The binder covered a largely helical surface of a DinB family protein from Bacillaceae, where histidines and acidic residues lay beside an aromatic loop and short stretches of strand.

Target sequence: MGELLEHIAIICEADWRIANEATQEEMETFYANVSYKTIKSIENGLMTNFHSLKNNYMKLSDTELLSRTTSYWGVTYTRYEWLLEILAHVYHHRGQLHAMLVHCYNQDPKILMFE

Starting nanobody (VHH): QVQLVESGGGLVQAGGSLRLSCAVSGRTRGLEAVGWFRQAPGKEREFVAGIDLFGGTTYVADSAKGRFTISRDNAKNSVYLQMDSLKPEDTALYYCAAVYDPPGSHYYYPGAYMYWGQGTQVTVSS

Here is the predicted structure of the unmutated complex.
């Protein structure tokens, strides 16, 4: 449970770095150094990383947004297409979290991951 | 620092079965997936099967579909590849690998995986 929550909080920053051609070594270093130990730090991290992603995309010119970048494993998308993949990635893990909360804690999670 | 150690390879007759094990240790927090890959001499590594460690979803390559099953045992930090109805074409060095979950459809790409085992040989005789 805690690992999934931490992962969700990381997505917006991690995937932004990948979409801007971070190397495998840079991503390994990023994952090794990021840690959210409490629910409060997870919440703060999620909000910070989401706002950072939003601000980063708002600063892109149309040319930069439509320019192609290549992930460290060789997949090429425009930055716009990467944003769509990032959103899909977050919704995927939101679904996993919902299933865990329903099955393990008998709770209906009404927490929105994005605003 | 994540360590992966494969075991269970060997020599088997066509039609037989083997079960490969991947023991995962070290700094495993945050790993999202484990995949099995294989490499025959002179060929590129190819995806065989993968498992999502958060949700348990499995992915199996078309060449192995219906014959191979991937599973996990969280208590032992281990991932298994059950290989049934083996063919001579399945002869290869089998690797397990682990990754943090990047965006997109990354399970099939060896380059996405950050940590690799040493490999275990599977040889299928006719």

Residues were numbered sequentially along each chain, not by an antibody scheme. All structures were predicted and all outcomes computed from their interfaces, so nothing here was measured. Each candidate was made from the best design so far, called the parent.

The first candidate was G55L+G111R. Gly55 in CDR2 had only brushed target Gln96, and Gly111 in CDR3 had grazed target Gln24, Tyr72 and Trp73. Predicted affinity was higher, and this became the parent. Leu55 lay against target Gln96 and Met100, while Arg111 rested on target Trp73 and hydrogen-bonded through its backbone to target Gln24. Side chains probably filled space the glycines had left open, though neither swap was tested alone.

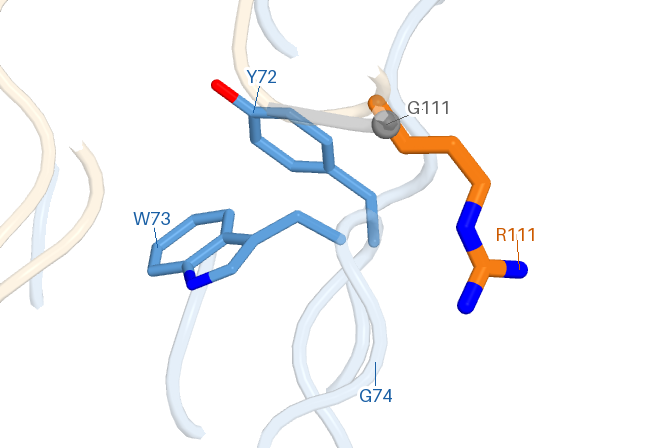
G111R beside target Tyr72, Trp73 and Gly74, with the old residue gray, the new one orange and the target's residues blue. These views use one predicted model apiece and draw its polar contacts as dashes; the description keeps to bonds found in a majority of the models.

E32D shortened a CDR1 acid that lightly touched target His7 and His93. Computed binding went up, and the swap was kept. Asp32 touched those histidines just as lightly, but the backbone of binder Gly30 gained a hydrogen bond to target His7. The shorter acid may have let the loop settle, although other contacts were lost.

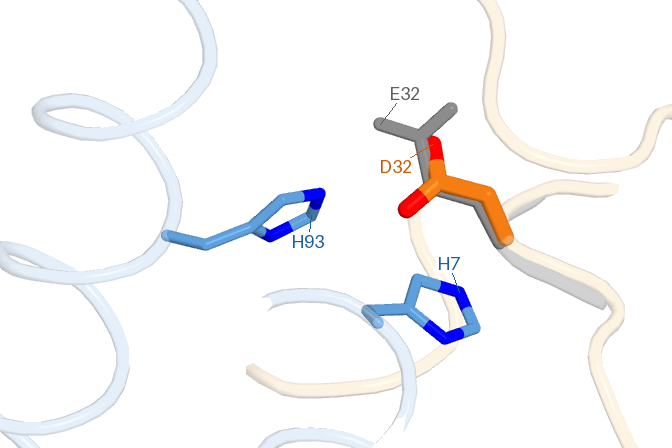
E32D near target His7 and His93.

A112L enlarged a CDR3 alanine that sat against target Trp73 and made a backbone hydrogen bond to target Tyr72. This candidate was a poorer predicted binder and was dropped. Leu112 kept both interactions, while elsewhere binder Gly30 lost its hydrogen bond and binder His106 gained contacts. These mixed changes offered no clear explanation.

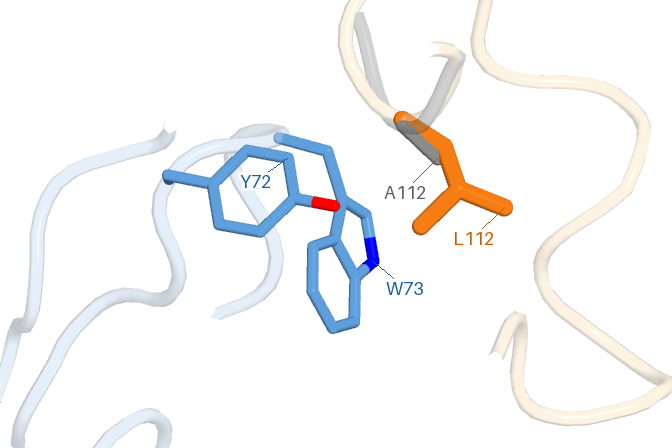
A112L beside target Tyr72 and Trp73.

A112N put an amide in place of the same alanine, next to target Tyr72 and Trp73. Predicted affinity was far lower, and the parent stood. The complex could not be modelled reliably, leaving no contacts to interpret. A polar group may have been costly to bury beside those rings.

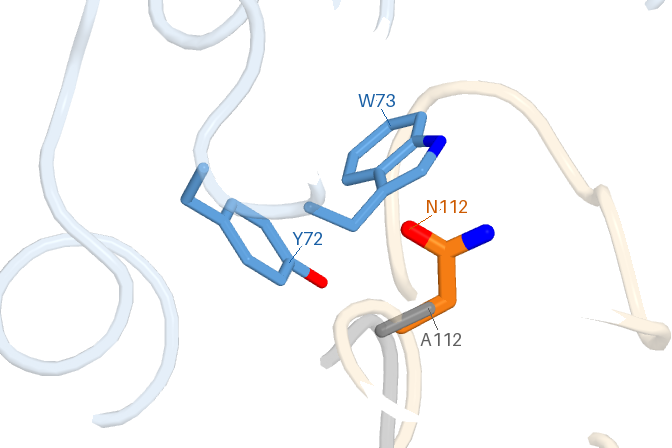
A112N laid onto the parent's pose, with target Tyr72 and Trp73.

F54L+L55Y+D101N+P103K altered two loops. In CDR2, Phe54 had covered target Glu3, Leu4, His7, His93, Gln96 and Met100, and Leu55 had met target Gln96, Ala99 and Met100. In CDR3, Asp101 had hydrogen-bonded to target His89, His93 and Tyr31, and Pro103 had touched target Asp15, Trp73, Trp82 and His89. Computed binding went down sharply, and the swaps were discarded. Leu54 reached only target Glu3, Leu4 and His7, while Tyr55 kept the leucine's partners. Asn101 bonded to target His7, Asp15 and Tyr31, and Lys103 formed a salt bridge with that aspartate. Both had left target His89, a plausible cost, but no single swap could be blamed.

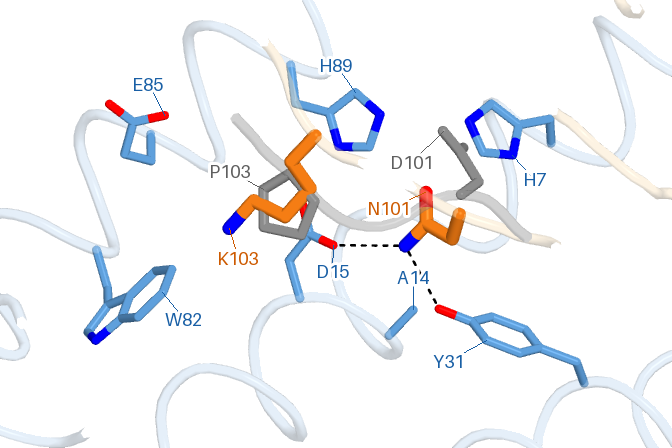
D101N+P103K among target His7, Asp15, Tyr31, Trp82 and His89.

Y109H replaced a CDR3 tyrosine lying across target Trp73 and Val75. The swap was expected to reduce affinity and was not kept. His109 held the tryptophan but lost the valine, suggesting that the smaller ring covered too little of this nonpolar patch in this parent.

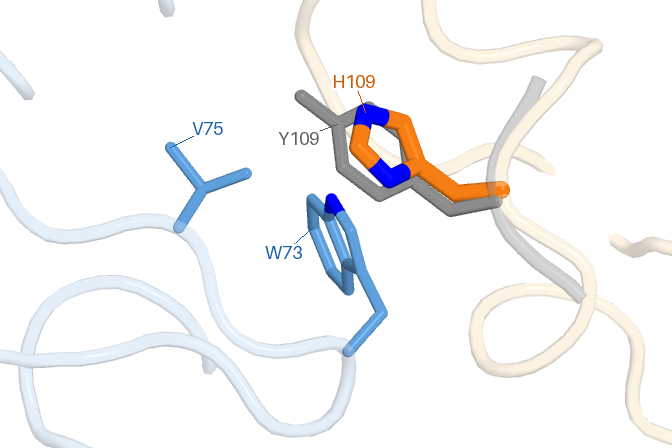
Y109H with target Trp73 and Val75.

Y109N exchanged the same ring on target Trp73 and Val75 for a short amide. The result was a much poorer predicted binder, so tyrosine stayed. Asn109 made only glancing contact with the tryptophan, and was probably too small and polar to cover the patch.

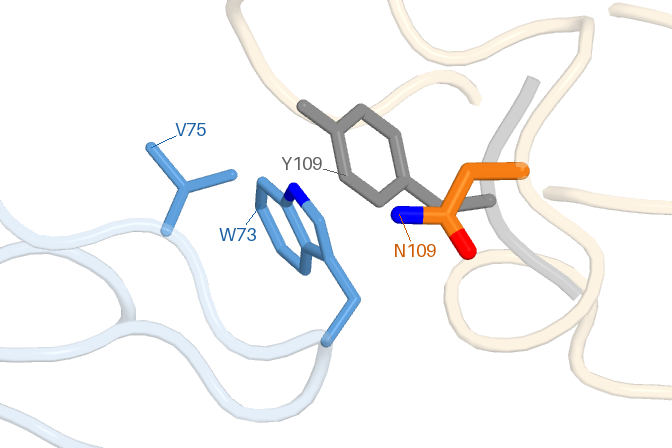
Y109N with target Trp73 and Val75.

Y109Q placed a longer amide where the tyrosine met target Trp73 and Val75. Predicted affinity was again far lower, and the parent was unchanged. Gln109 merely skimmed both residues, so added reach apparently could not replace a flat aromatic face.

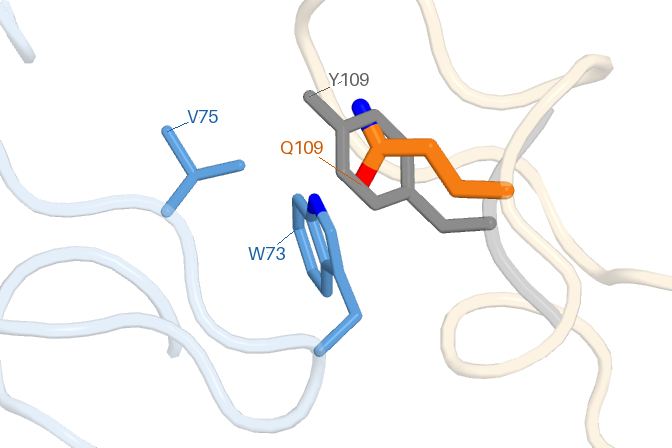
Y109Q with target Trp73 and Val75.

L55V trimmed the CDR2 leucine that contacted target Gln96, Ala99 and Met100. Computed binding went down, and leucine was retained. Val55 still met the glutamine and methionine but missed the alanine, which suggested that leucine's length was useful along this helix.

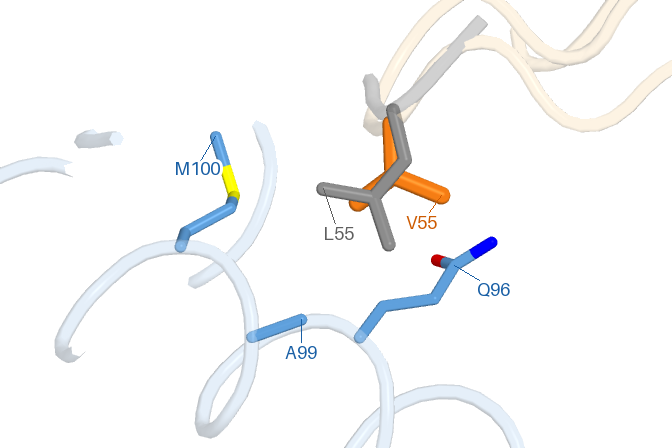
L55V against target Gln96, Ala99 and Met100.

P102V+P103F+G104P+A112L changed only CDR3. Pro102 had leaned on target Trp73, Pro103 had touched target Asp15, Trp73, Trp82 and His89, and Gly104 had grazed target Glu85. Ala112 had contacted target Tyr72 and Trp73. Together the swaps were expected to enhance affinity, and the candidate became the parent.

Phe103 kept the proline's partners and added target Ile18, Glu85 and Ile86. Val102 made a backbone hydrogen bond to target His89, Pro104 lay against target His89 and His92, and Leu112 preserved the alanine's contacts. The phenyl ring plausibly filled a partly hydrophobic pocket, and replacing Pro102 freed a backbone NH for hydrogen bonding. The credit belonged to the whole set. A112L had been unfavorable alone and may simply have been carried along.

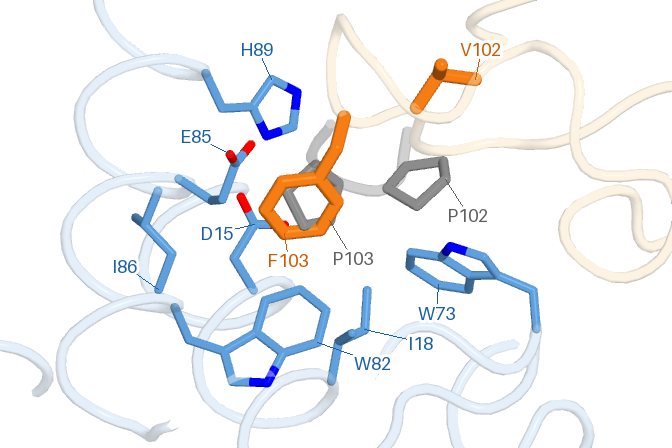
P102V+P103F among target Asp15, Ile18, Trp73, Trp82, Glu85, Ile86 and His89.

Y109H was tried on the new parent, whose tyrosine still lay on target Trp73 and Val75. Predicted affinity was about the same, and the swap was not adopted. This time His109 kept both contacts. That fit the idea that covering the patch mattered, and that histidine could do so depending on the surrounding loop.

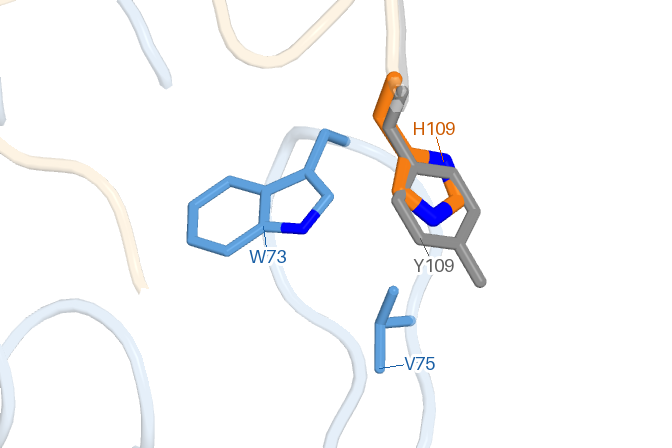
Y109H beside target Trp73 and Val75.

T57N changed a CDR2 threonine with no consistent target contact. Computed binding hardly moved, and the parent stayed. Asn57 just brushed target Gln96, probably too peripheral a contact to matter.

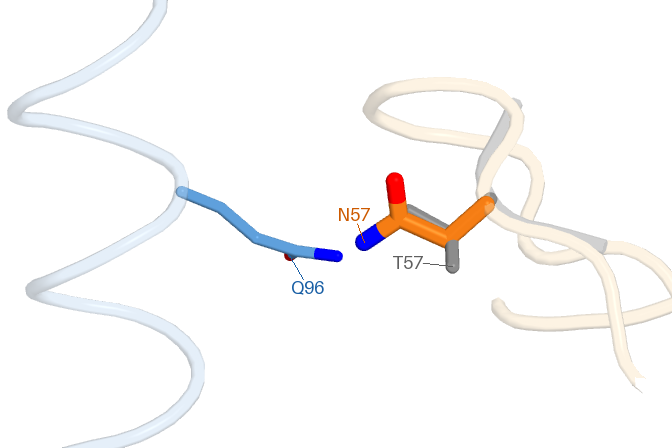
T57N near target Gln96.

Y108E put an acid in place of a CDR3 tyrosine that had no lasting hold on the target. The candidate was a comparable predicted binder and was set aside. Glu108 also found no stable partner, which likely explained the tolerance. Hydrogen bonds gained elsewhere, to target His7 and Gln24, brought no evident benefit.

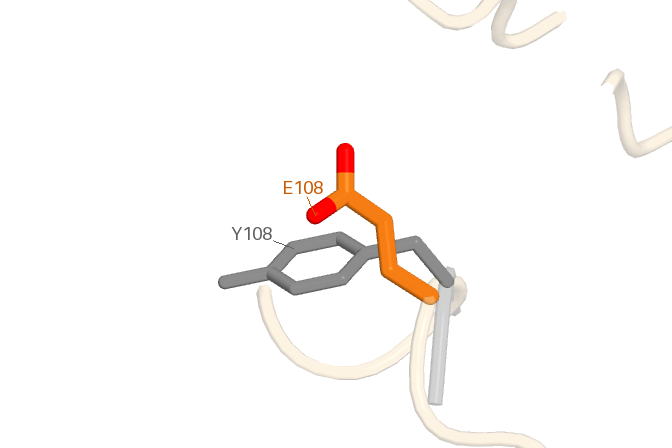
Y108E, with no target residue close enough to be drawn.

F54N removed the CDR2 ring that rested on target Glu3, Leu4, His7 and His93. Predicted affinity was essentially unchanged, and phenylalanine remained. Asn54 gave up those contacts and instead lay against target Gln96, hydrogen-bonding to it. The polar interaction may have offset the lost packing.

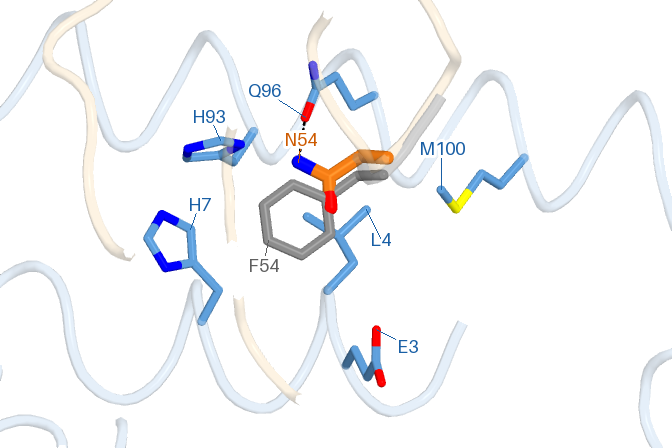
F54N with target Glu3, Leu4, His7, His93, Gln96 and Met100.

L55F+R111N+Y113S+Y115W spanned CDR2 and CDR3. Leu55 had contacted target Gln96 and Met100, Arg111 had rested on target Trp73, Tyr113 had grazed target Gln24, and Tyr115 had met target Glu28. Computed binding went down steeply, and the candidate was rejected. Phe55 shifted to target Ala99 and Met100, Asn111 stayed on the tryptophan, Ser113 made no consistent contact, and Trp115 added a hydrogen bond to the glutamate. Binder Asp101 also lost its packing against target His7 and Tyr31. The set may have unsettled CDR3, but the individual effects could not be separated.

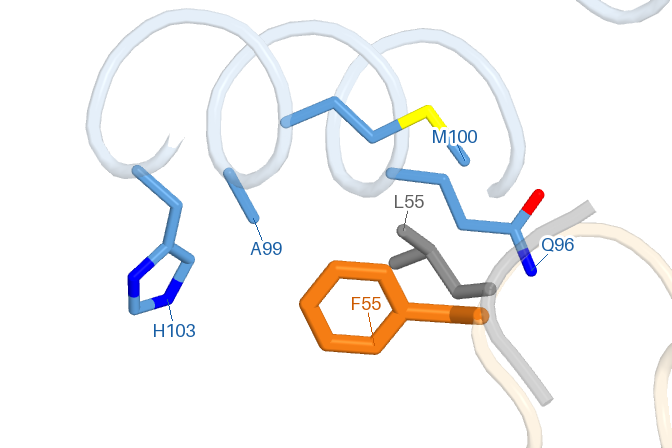
L55F beside target Gln96, Ala99, Met100 and His103.

The best design overall carried E32D+G55L+P102V+P103F+G104P+G111R+A112L. Its predicted affinity was far higher than that of the starting nanobody, and its interface was modelled with confidence.

Final sequence: QVQLVESGGGLVQAGGSLRLSCAVSGRTRGLDAVGWFRQAPGKEREFVAGIDLFLGTTYVADSAKGRFTISRDNAKNSVYLQMDSLKPEDTALYYCAAVYDVFPSHYYYPRLYMYWGQGTQVTVSS

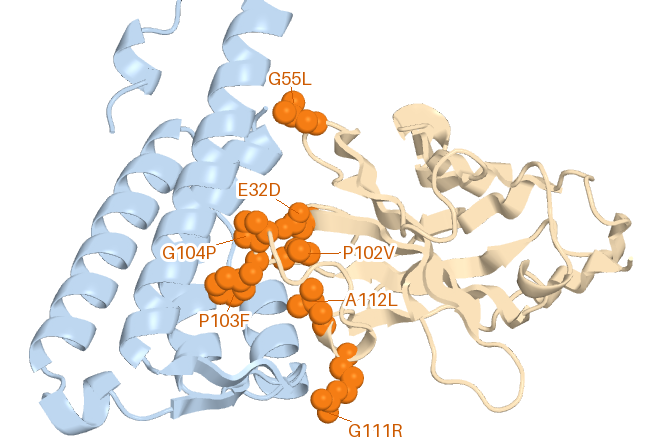
The final complex, with the target pale blue, the binder pale orange and the side chains that differ from the start as orange spheres.

The predictions favored a binder whose CDR3 covered target Trp73 and the neighboring helices around His89. That meant a large hydrophobic ring at binder position 103, flanked by Val102 and Pro104, although these were only tested as part of a set. The clearest single-position preference was for an aromatic ring at binder position 109 spanning target Trp73 and Val75. Leucine was preferred to valine at binder position 55, and aspartate to glutamate at 32, while Arg111 was favored in company with Leu55. Binder Asp101 bonded to target His89, and the unvaried binder Arg29 and Met114 supplied a salt bridge to target Glu6 and packing around target Met27 and Tyr31, respectively.

Binder positions 54, 57 and 108 each tolerated a polar replacement without gain. The predictions argued against amides at 109 and 112, against enlarging Ala112 on its own, and against combinations that gained a salt bridge or hydrogen bond while giving up packing around the target's histidines.